Design review of an antibody Fv against a Bacteroidota HIRAN domain-containing protein

Target, a HIRAN domain-containing protein from Bacteroidota: MNRTHFFKYLFLGLTGLMFFRKSRGNAQDKRCEIRLCSPFVAGFQYYDGFDVRHLLCTDDLLFLKREPANARDCYAIEVFQGEAKLGYLPRDENKVVARMMDQGVKVKARIVDIDQEESYYHKIKMKVFYEI

Starting Fv, with heavy (H:) and light (L:) chains each numbered sequentially: VH: DVQLQESGPSLVKPSQTLSLTCSVTGDSITSGRWSWIRKFPGNRLEYMGYVSEGGSTYYNPSLKSRISITRDTSKNQYYLDLNSVTTEDTATYYCANHKYNYWGQGTLVTVSA VL: DIVLTQSPATLSVTPGNSVSLSCRASQSVRQFLHWYQQKSHESPRLLIKYANMLESGIPSRFRGRGRGTRFRLSINSVETEDFGMYFCQQKQHIPSTFGGGTKLEIK

Co-folded model of the target and the binder:
């Protein structure tokens, strides 16, 4: 039984017949977010974060971009809000995510917590996930 | 006091590669993202792409696989190559930093047979 | 791609009067909208970043406002040095895009 098949059975068991029937009629609009990690954005103060810090909100969708040519970390993943670079996924949490992205998995992120400091938003916590 | 300056040929023949250099002073090209923008006759601006702090690139899909942006950190320069040009690539080409508060003076490149 | 529609295409004004320029986005760009001035034979000059933040060194007669899809640039008491082209740019959606411009000219 593959992972998708397992989730289908588990989902039916937890959600009852209503989701099962709706899945037939509306499956393309139902996406489950599978969390990979919930790291802080690394290096927030070194890029565009200061310029946009007051515009960031919880639930903002963040875009992730692989940076395999990064001389310091071949698993580097940049984090963006629009064109604004907020920083990176932390080095100690990026390897699996980077490999998934390199295999074509559409990995996304969203802001889940903002710890407002007096001078910087240096503790931006994000949920890193993919959809099925 | 960041300064950017474009250099390269002002005339390129169709089907050739347009090659430009942006020389940056007052900042290191490894400290930010550095972009190419062009302005067509008729005042239409087009964002072309960038090279990042870590050397990764982004290219506007409208340029397909014709564009290449590279850099030489020892010379503090970054470069634009646009392959297979046509007369529709005639424009003023600008380099700029990622915040767009420093721009080069612009260089007009004419593509003509 | 996000289309930015600037209006009017040309705006004629007597120095000393105030004007307002419009930029409309085809979908929301939140506050990731910037304004530039470009005079003949010059490079673009950043005026306003993130819809309403005045760039350092730009006179306070320039003011940006708006969010989402509708934005305006106001110039109070236009000076002779203000004539030229004005462009908006969105930086919320990749690729970044520019408006078609508004020409501000002497009446």

The structures and binding effects described here were computed, so experiments might show something different.

The first variant changed R to K at position L:30, and predicted binding was stronger. Lysine kept the CDR-L1 salt bridge to target D60 (target residues carry no prefix) but lost arginine's hydrogen bond to the L55 backbone. The benefit may have arisen elsewhere, as H:Y100 gained a hydrogen bond to E83 and L:S96 settled against that glutamate. This became the incumbent, the best design so far and the basis for further mutations.

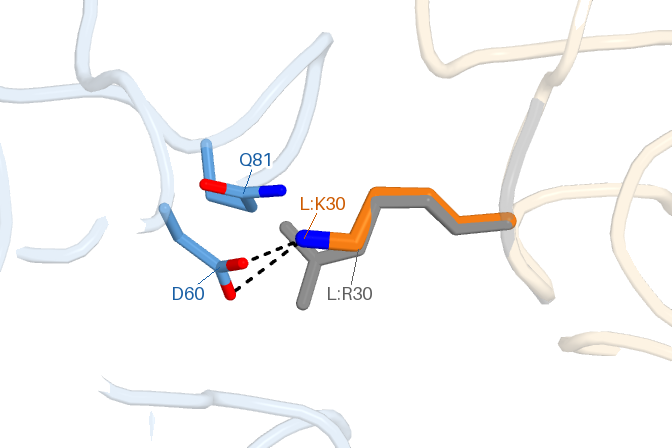
R to K at L:30 near D60 and Q81, with the old binder overlaid on the new pose (old side chain gray, new orange, target blue). The close-ups each come from a single predicted structure, whose polar contacts are dashed; the discussion ignores those that don't recur across predictions.

Pairing E to L at position H:53 with S to V at L:96 weakened predicted binding. The CDR-H2 glutamate had rested against Y47 and formed a salt bridge with K85, whereas leucine only grazed E67. Valine still touched E83 but lost serine's hydrogen bond. H:S52 also lost its bond to E67, while L:K91 gained a salt bridge to E83. The K85 pairing may have outweighed glutamate's repulsion from nearby E67 and E78, but neither mutation was tested alone.

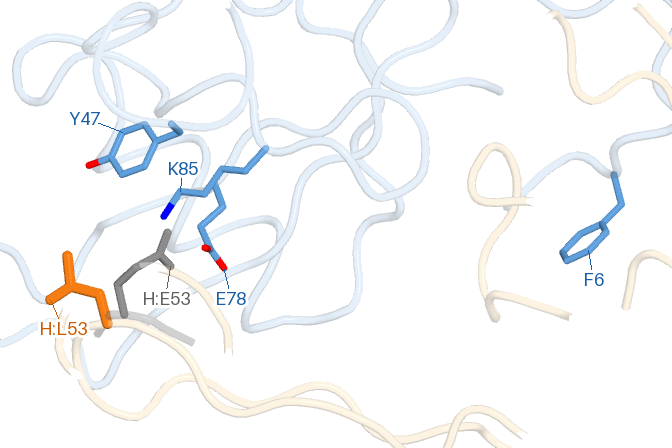
E to L at H:53, with target F6, Y47, E78 and K85.

The calculation favored G to Q at position H:54 together with M to E at L:53. Both original residues had made only marginal contact. Glutamine now lay against the loop residues E67 and N70, and the CDR-L2 glutamate hydrogen-bonded to the target's histidine H54. Either polar side chain could have supplied the gain, and both were carried forward.

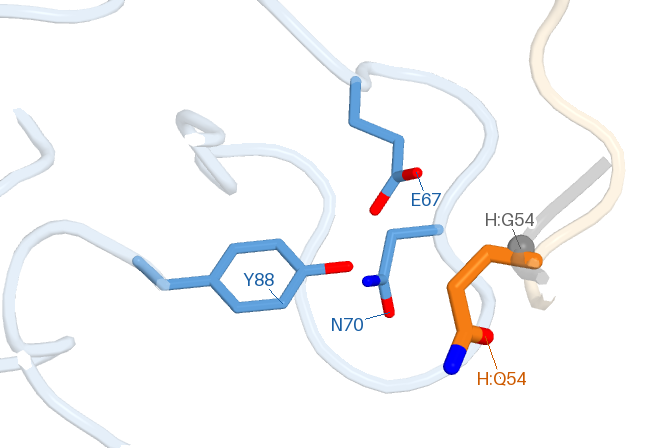
G to Q at H:54, with target E67, N70 and Y88.

With S to I at position H:56 and I to L at L:94, predicted binding was much weaker. Isoleucine contacted E67 and A69 but lacked the hydroxyl that had bonded to E67, and H:Q54 lost its packing there. In CDR-L3, the contact at L:94 shifted from G82 to E83. Each mutation put hydrocarbon beside an acidic residue, a plausible cost at either site.

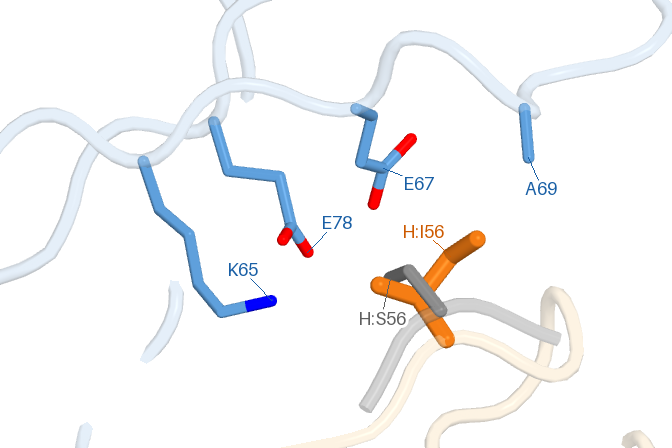
S to I at H:56, with target K65, E67, A69 and E78.

Changing R to L at position H:33 was strongly disfavored by the calculation. This CDR-H1 arginine had formed a salt bridge with D48 and a hydrogen bond to the E83 backbone. Leucine could make neither, and its new packing against F80 appeared to be a poor substitute.

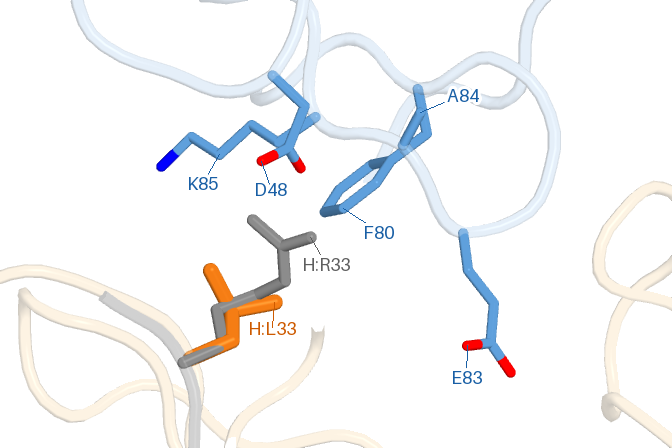
R to L at H:33, with target D48, F80, E83, A84 and K85.

S to A at position L:96 left predicted binding about the same, and the incumbent stayed. Alanine lacked serine's hydroxyl but hydrogen-bonded to E83 through its backbone, which may explain why the hydroxyl was dispensable.

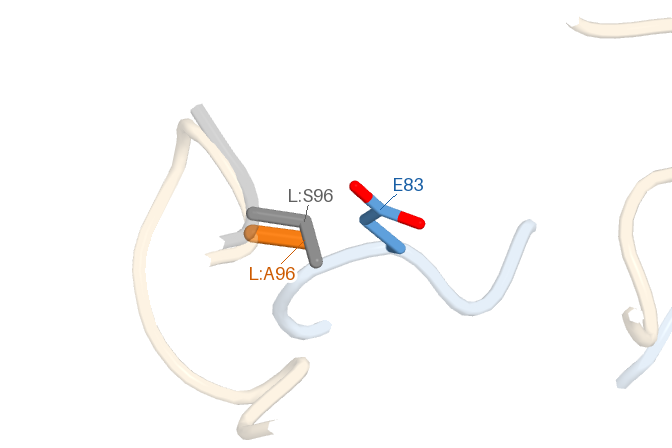
S to A at L:96, with target E83.

A variant combining K to R at position L:30 with F to I at L:32 had far weaker predicted binding. Arginine kept the D60 salt bridge and recovered its bond to the L55 backbone. The phenylalanine ring had lain against L55 and Q81, while isoleucine scarcely reached L55. Lost aromatic packing was a likely cost, although arginine had already fared worse than lysine and may have contributed.

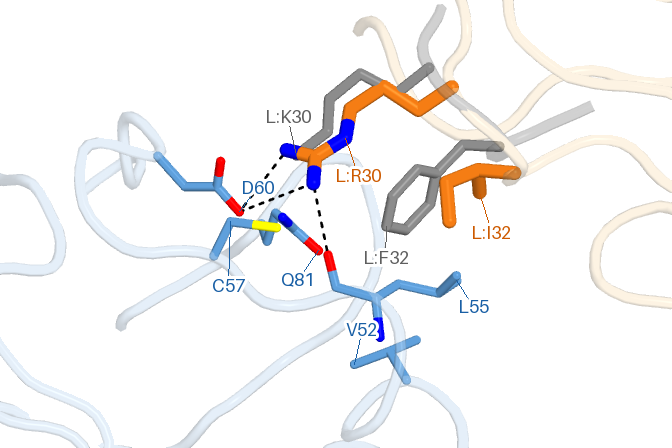
K to R at L:30 and F to I at L:32, with target V52, L55, C57, D60 and Q81.

The calculation was essentially indifferent to Y to F at position L:50. Either ring in CDR-L2 covered the helical residues V52 and L55, suggesting that this hydrophobic patch had little use for the hydroxyl. Tyrosine was retained.

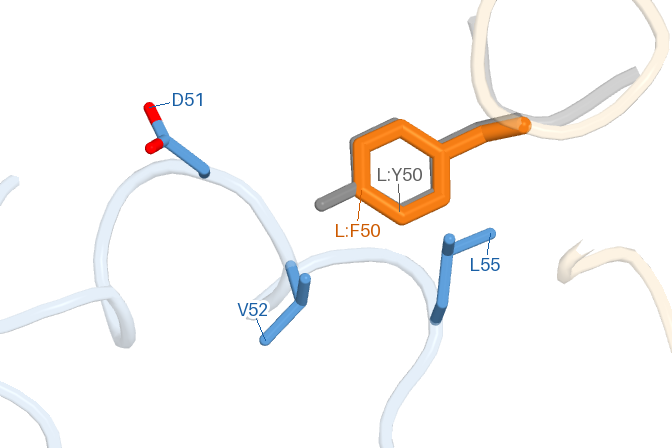
Y to F at L:50, with target D51, V52 and L55.

Predicted binding fell sharply with S to V at position H:56 plus S to D at L:96. Valine stayed against E67 without serine's hydrogen bond, and aspartate brought a negative charge next to E83. The missing bond, the repulsion or both probably outweighed a new hydrogen bond from H:Y50 to K65.

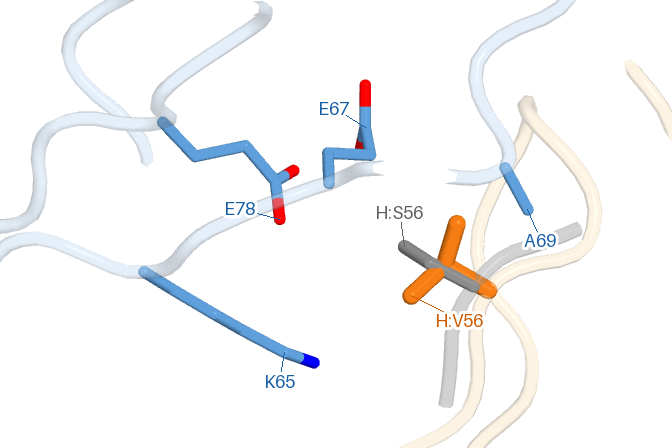
S to V at H:56, with target K65, E67, A69 and E78.

Q to S at position L:31 made little difference to predicted binding and was not kept. The shorter side chain still contacted L55, so glutamine's length seemed unnecessary.

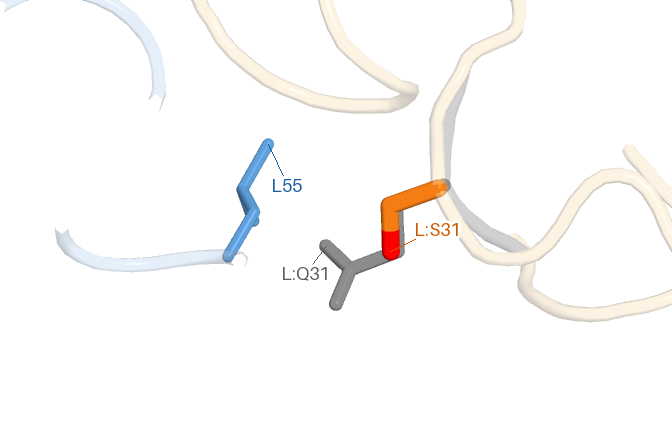
Q to S at L:31, with target L55.

The variant with R to N at position H:33 was predicted to bind much more weakly. Asparagine made no lasting contact with the target, giving up the links to D48 and the E83 backbone. Polarity alone apparently could not replace arginine's reach and positive charge.

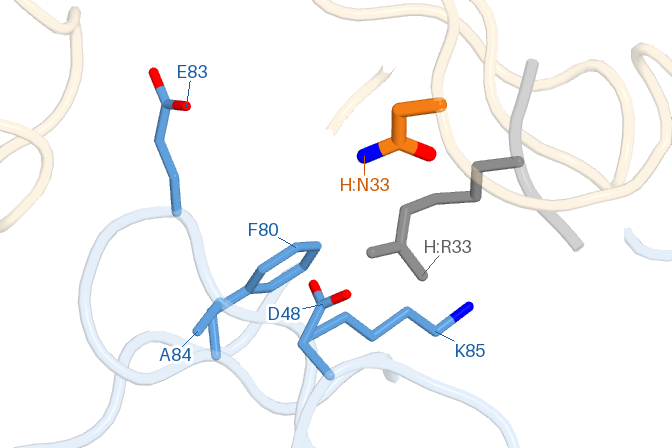
R to N at H:33, with target D48, F80, E83, A84 and K85.

After K to R at position H:99, predicted binding was roughly unchanged. The CDR-H3 lysine had paired with D51, and arginine extended that pairing to D48. Since H:R33 already engaged D48, further positive charge there may have added little. The incumbent kept lysine.

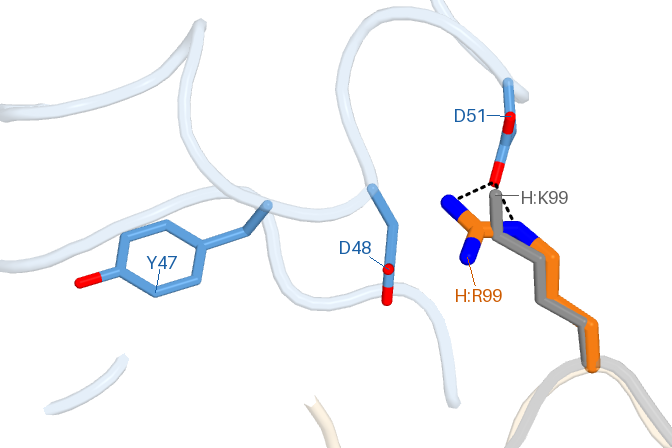
K to R at H:99, with target Y47, D48 and D51.

The calculation heavily disfavored Q to I at position L:31. Isoleucine lay against L55 just as glutamine and serine had, so the contacts did not explain the result. The site may tolerate polar side chains better than a hydrophobic one that branches close to the backbone.

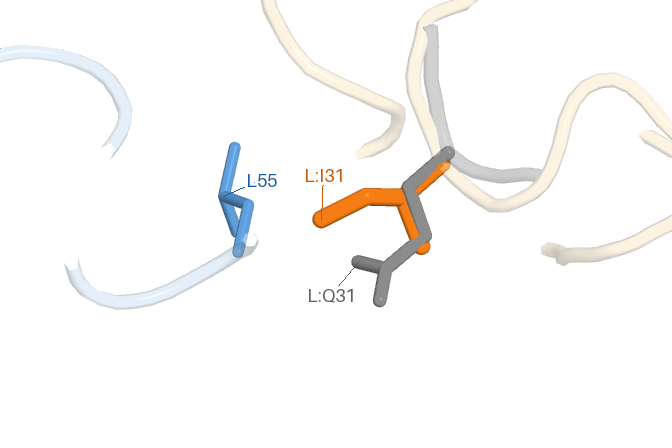
Q to I at L:31, with target L55.

K to S at position L:91 strengthened predicted binding. Like lysine, serine packed against E83 and made a backbone-to-backbone hydrogen bond with it. The gains lay elsewhere: H:Y100 packed against E83, L:K30 bonded to the L55 backbone, and L:Q92 bonded to Q81. A smaller CDR-L3 side chain may have let the surrounding loops seat more closely. This variant became the incumbent.

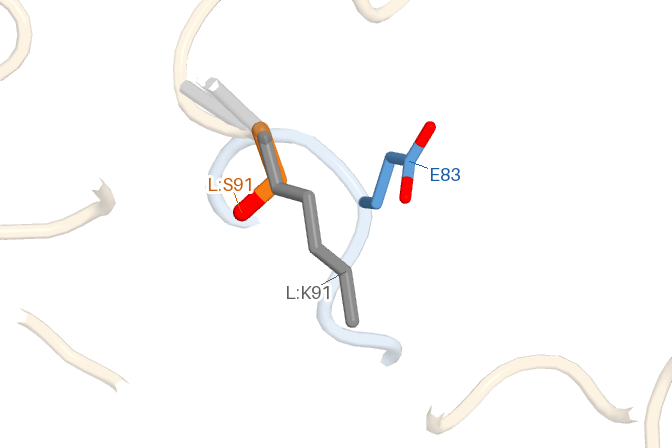
K to S at L:91, with target E83.

T to V at position H:57 was about neutral in the calculation, and threonine remained. Both residues hydrogen-bonded to K65 through the binder's backbone, which presumably made the side-chain hydroxyl unimportant.

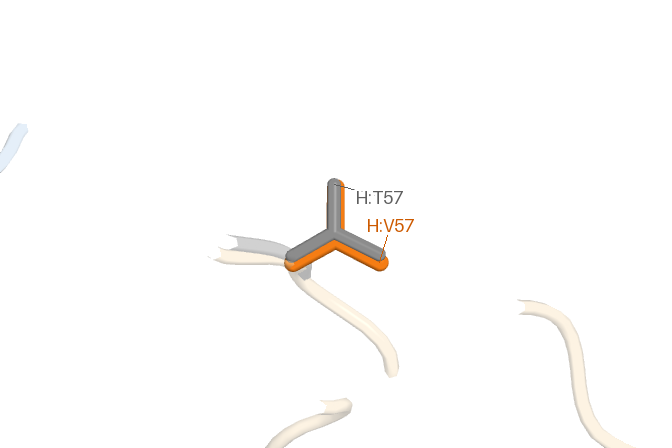
T to V at H:57, with no target residue near enough to be drawn.

Combining H to N at position H:98 with F to R at L:32 gave weaker predicted binding. Asparagine preserved histidine's hydrogen bond to D48. Arginine still touched V52 and Q81 and added bonds to the Q81 side chain and backbone, but lost the ring's contact with L55. The bonds from L:K30 to L55 and from L:Q92 to Q81 also disappeared, while L:S96 gained packing on E83. Poorer coverage of L55 was a plausible cause, though the two mutations were not separated.

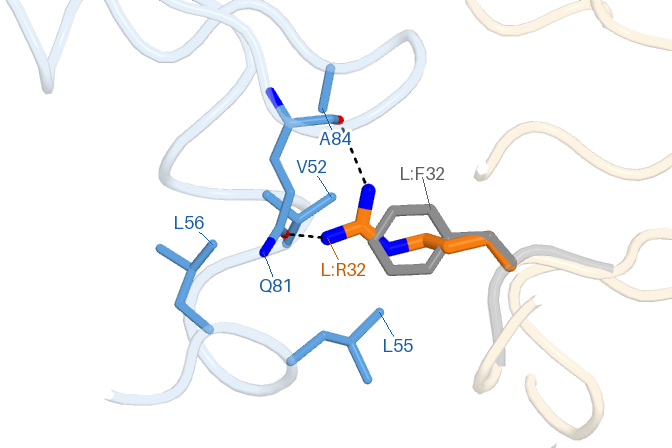
F to R at L:32 near target V52, L55, L56, Q81 and A84, with the old binder overlaid on the new pose.

R to G at position H:33 left predicted binding far weaker. Glycine held no stable contact in place of arginine's links to D48 and E83. Packing of H:Y100 on E83 and L:I94 on G82 was also lost, as was the L:K30 bond to L55, suggesting that arginine helped position both chains.

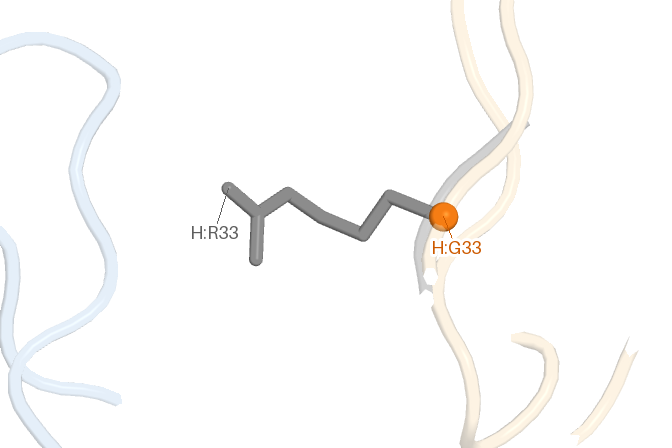
R to G at H:33, with the old binder overlaid on the new pose and no target residue near enough to be drawn.

The best design carried G to Q at H:54, R to K at L:30, M to E at L:53 and K to S at L:91. Its predicted binding was far stronger than that of the starting Fv, and its interface was modelled with confidence.

Final sequence: VH: DVQLQESGPSLVKPSQTLSLTCSVTGDSITSGRWSWIRKFPGNRLEYMGYVSEQGSTYYNPSLKSRISITRDTSKNQYYLDLNSVTTEDTATYYCANHKYNYWGQGTLVTVSA VL: DIVLTQSPATLSVTPGNSVSLSCRASQSVKQFLHWYQQKSHESPRLLIKYANELESGIPSRFRGRGRGTRFRLSINSVETEDFGMYFCQQSQHIPSTFGGGTKLEIK

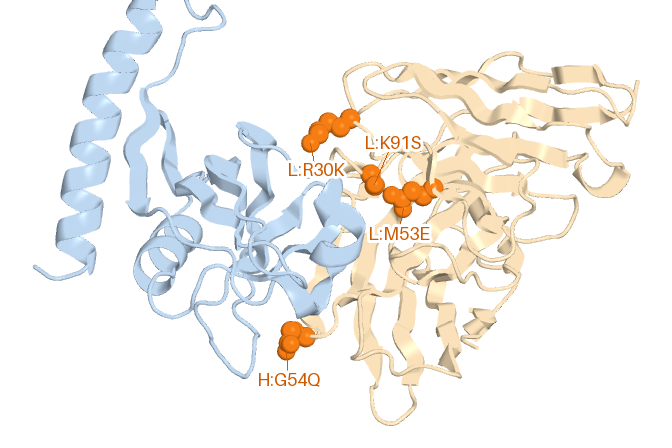
The final complex, with the target pale blue, the binder pale orange and side chains that differ from the start as orange spheres.

Overall, the predictions favored positive charge facing the target's aspartates: arginine at H:33 for D48, lysine or arginine at H:99 for D51, and lysine at L:30 for D60. H:R33 was the clearest requirement, since leucine, asparagine and glycine each carried a large computed penalty. Around V52 and L55 the predictions supported aromatic rings at L:32 and L:50, with glutamine or serine at L:31. Near E83 they preferred serine to lysine at L:91 and accepted serine or alanine at L:96.

Paired mutations gave less certain support to polar residues: H:E53 facing K85, H:Q54 and H:S56 facing E67, and L:E53 facing target H54. The evidence for L:F32 also came only from pairs. The predictions argued against replacing H:R33 or placing isoleucine at L:31 and, more tentatively, against hydrophobic residues at H:53 or H:56, negative charge at L:96, and removal of the ring at L:32.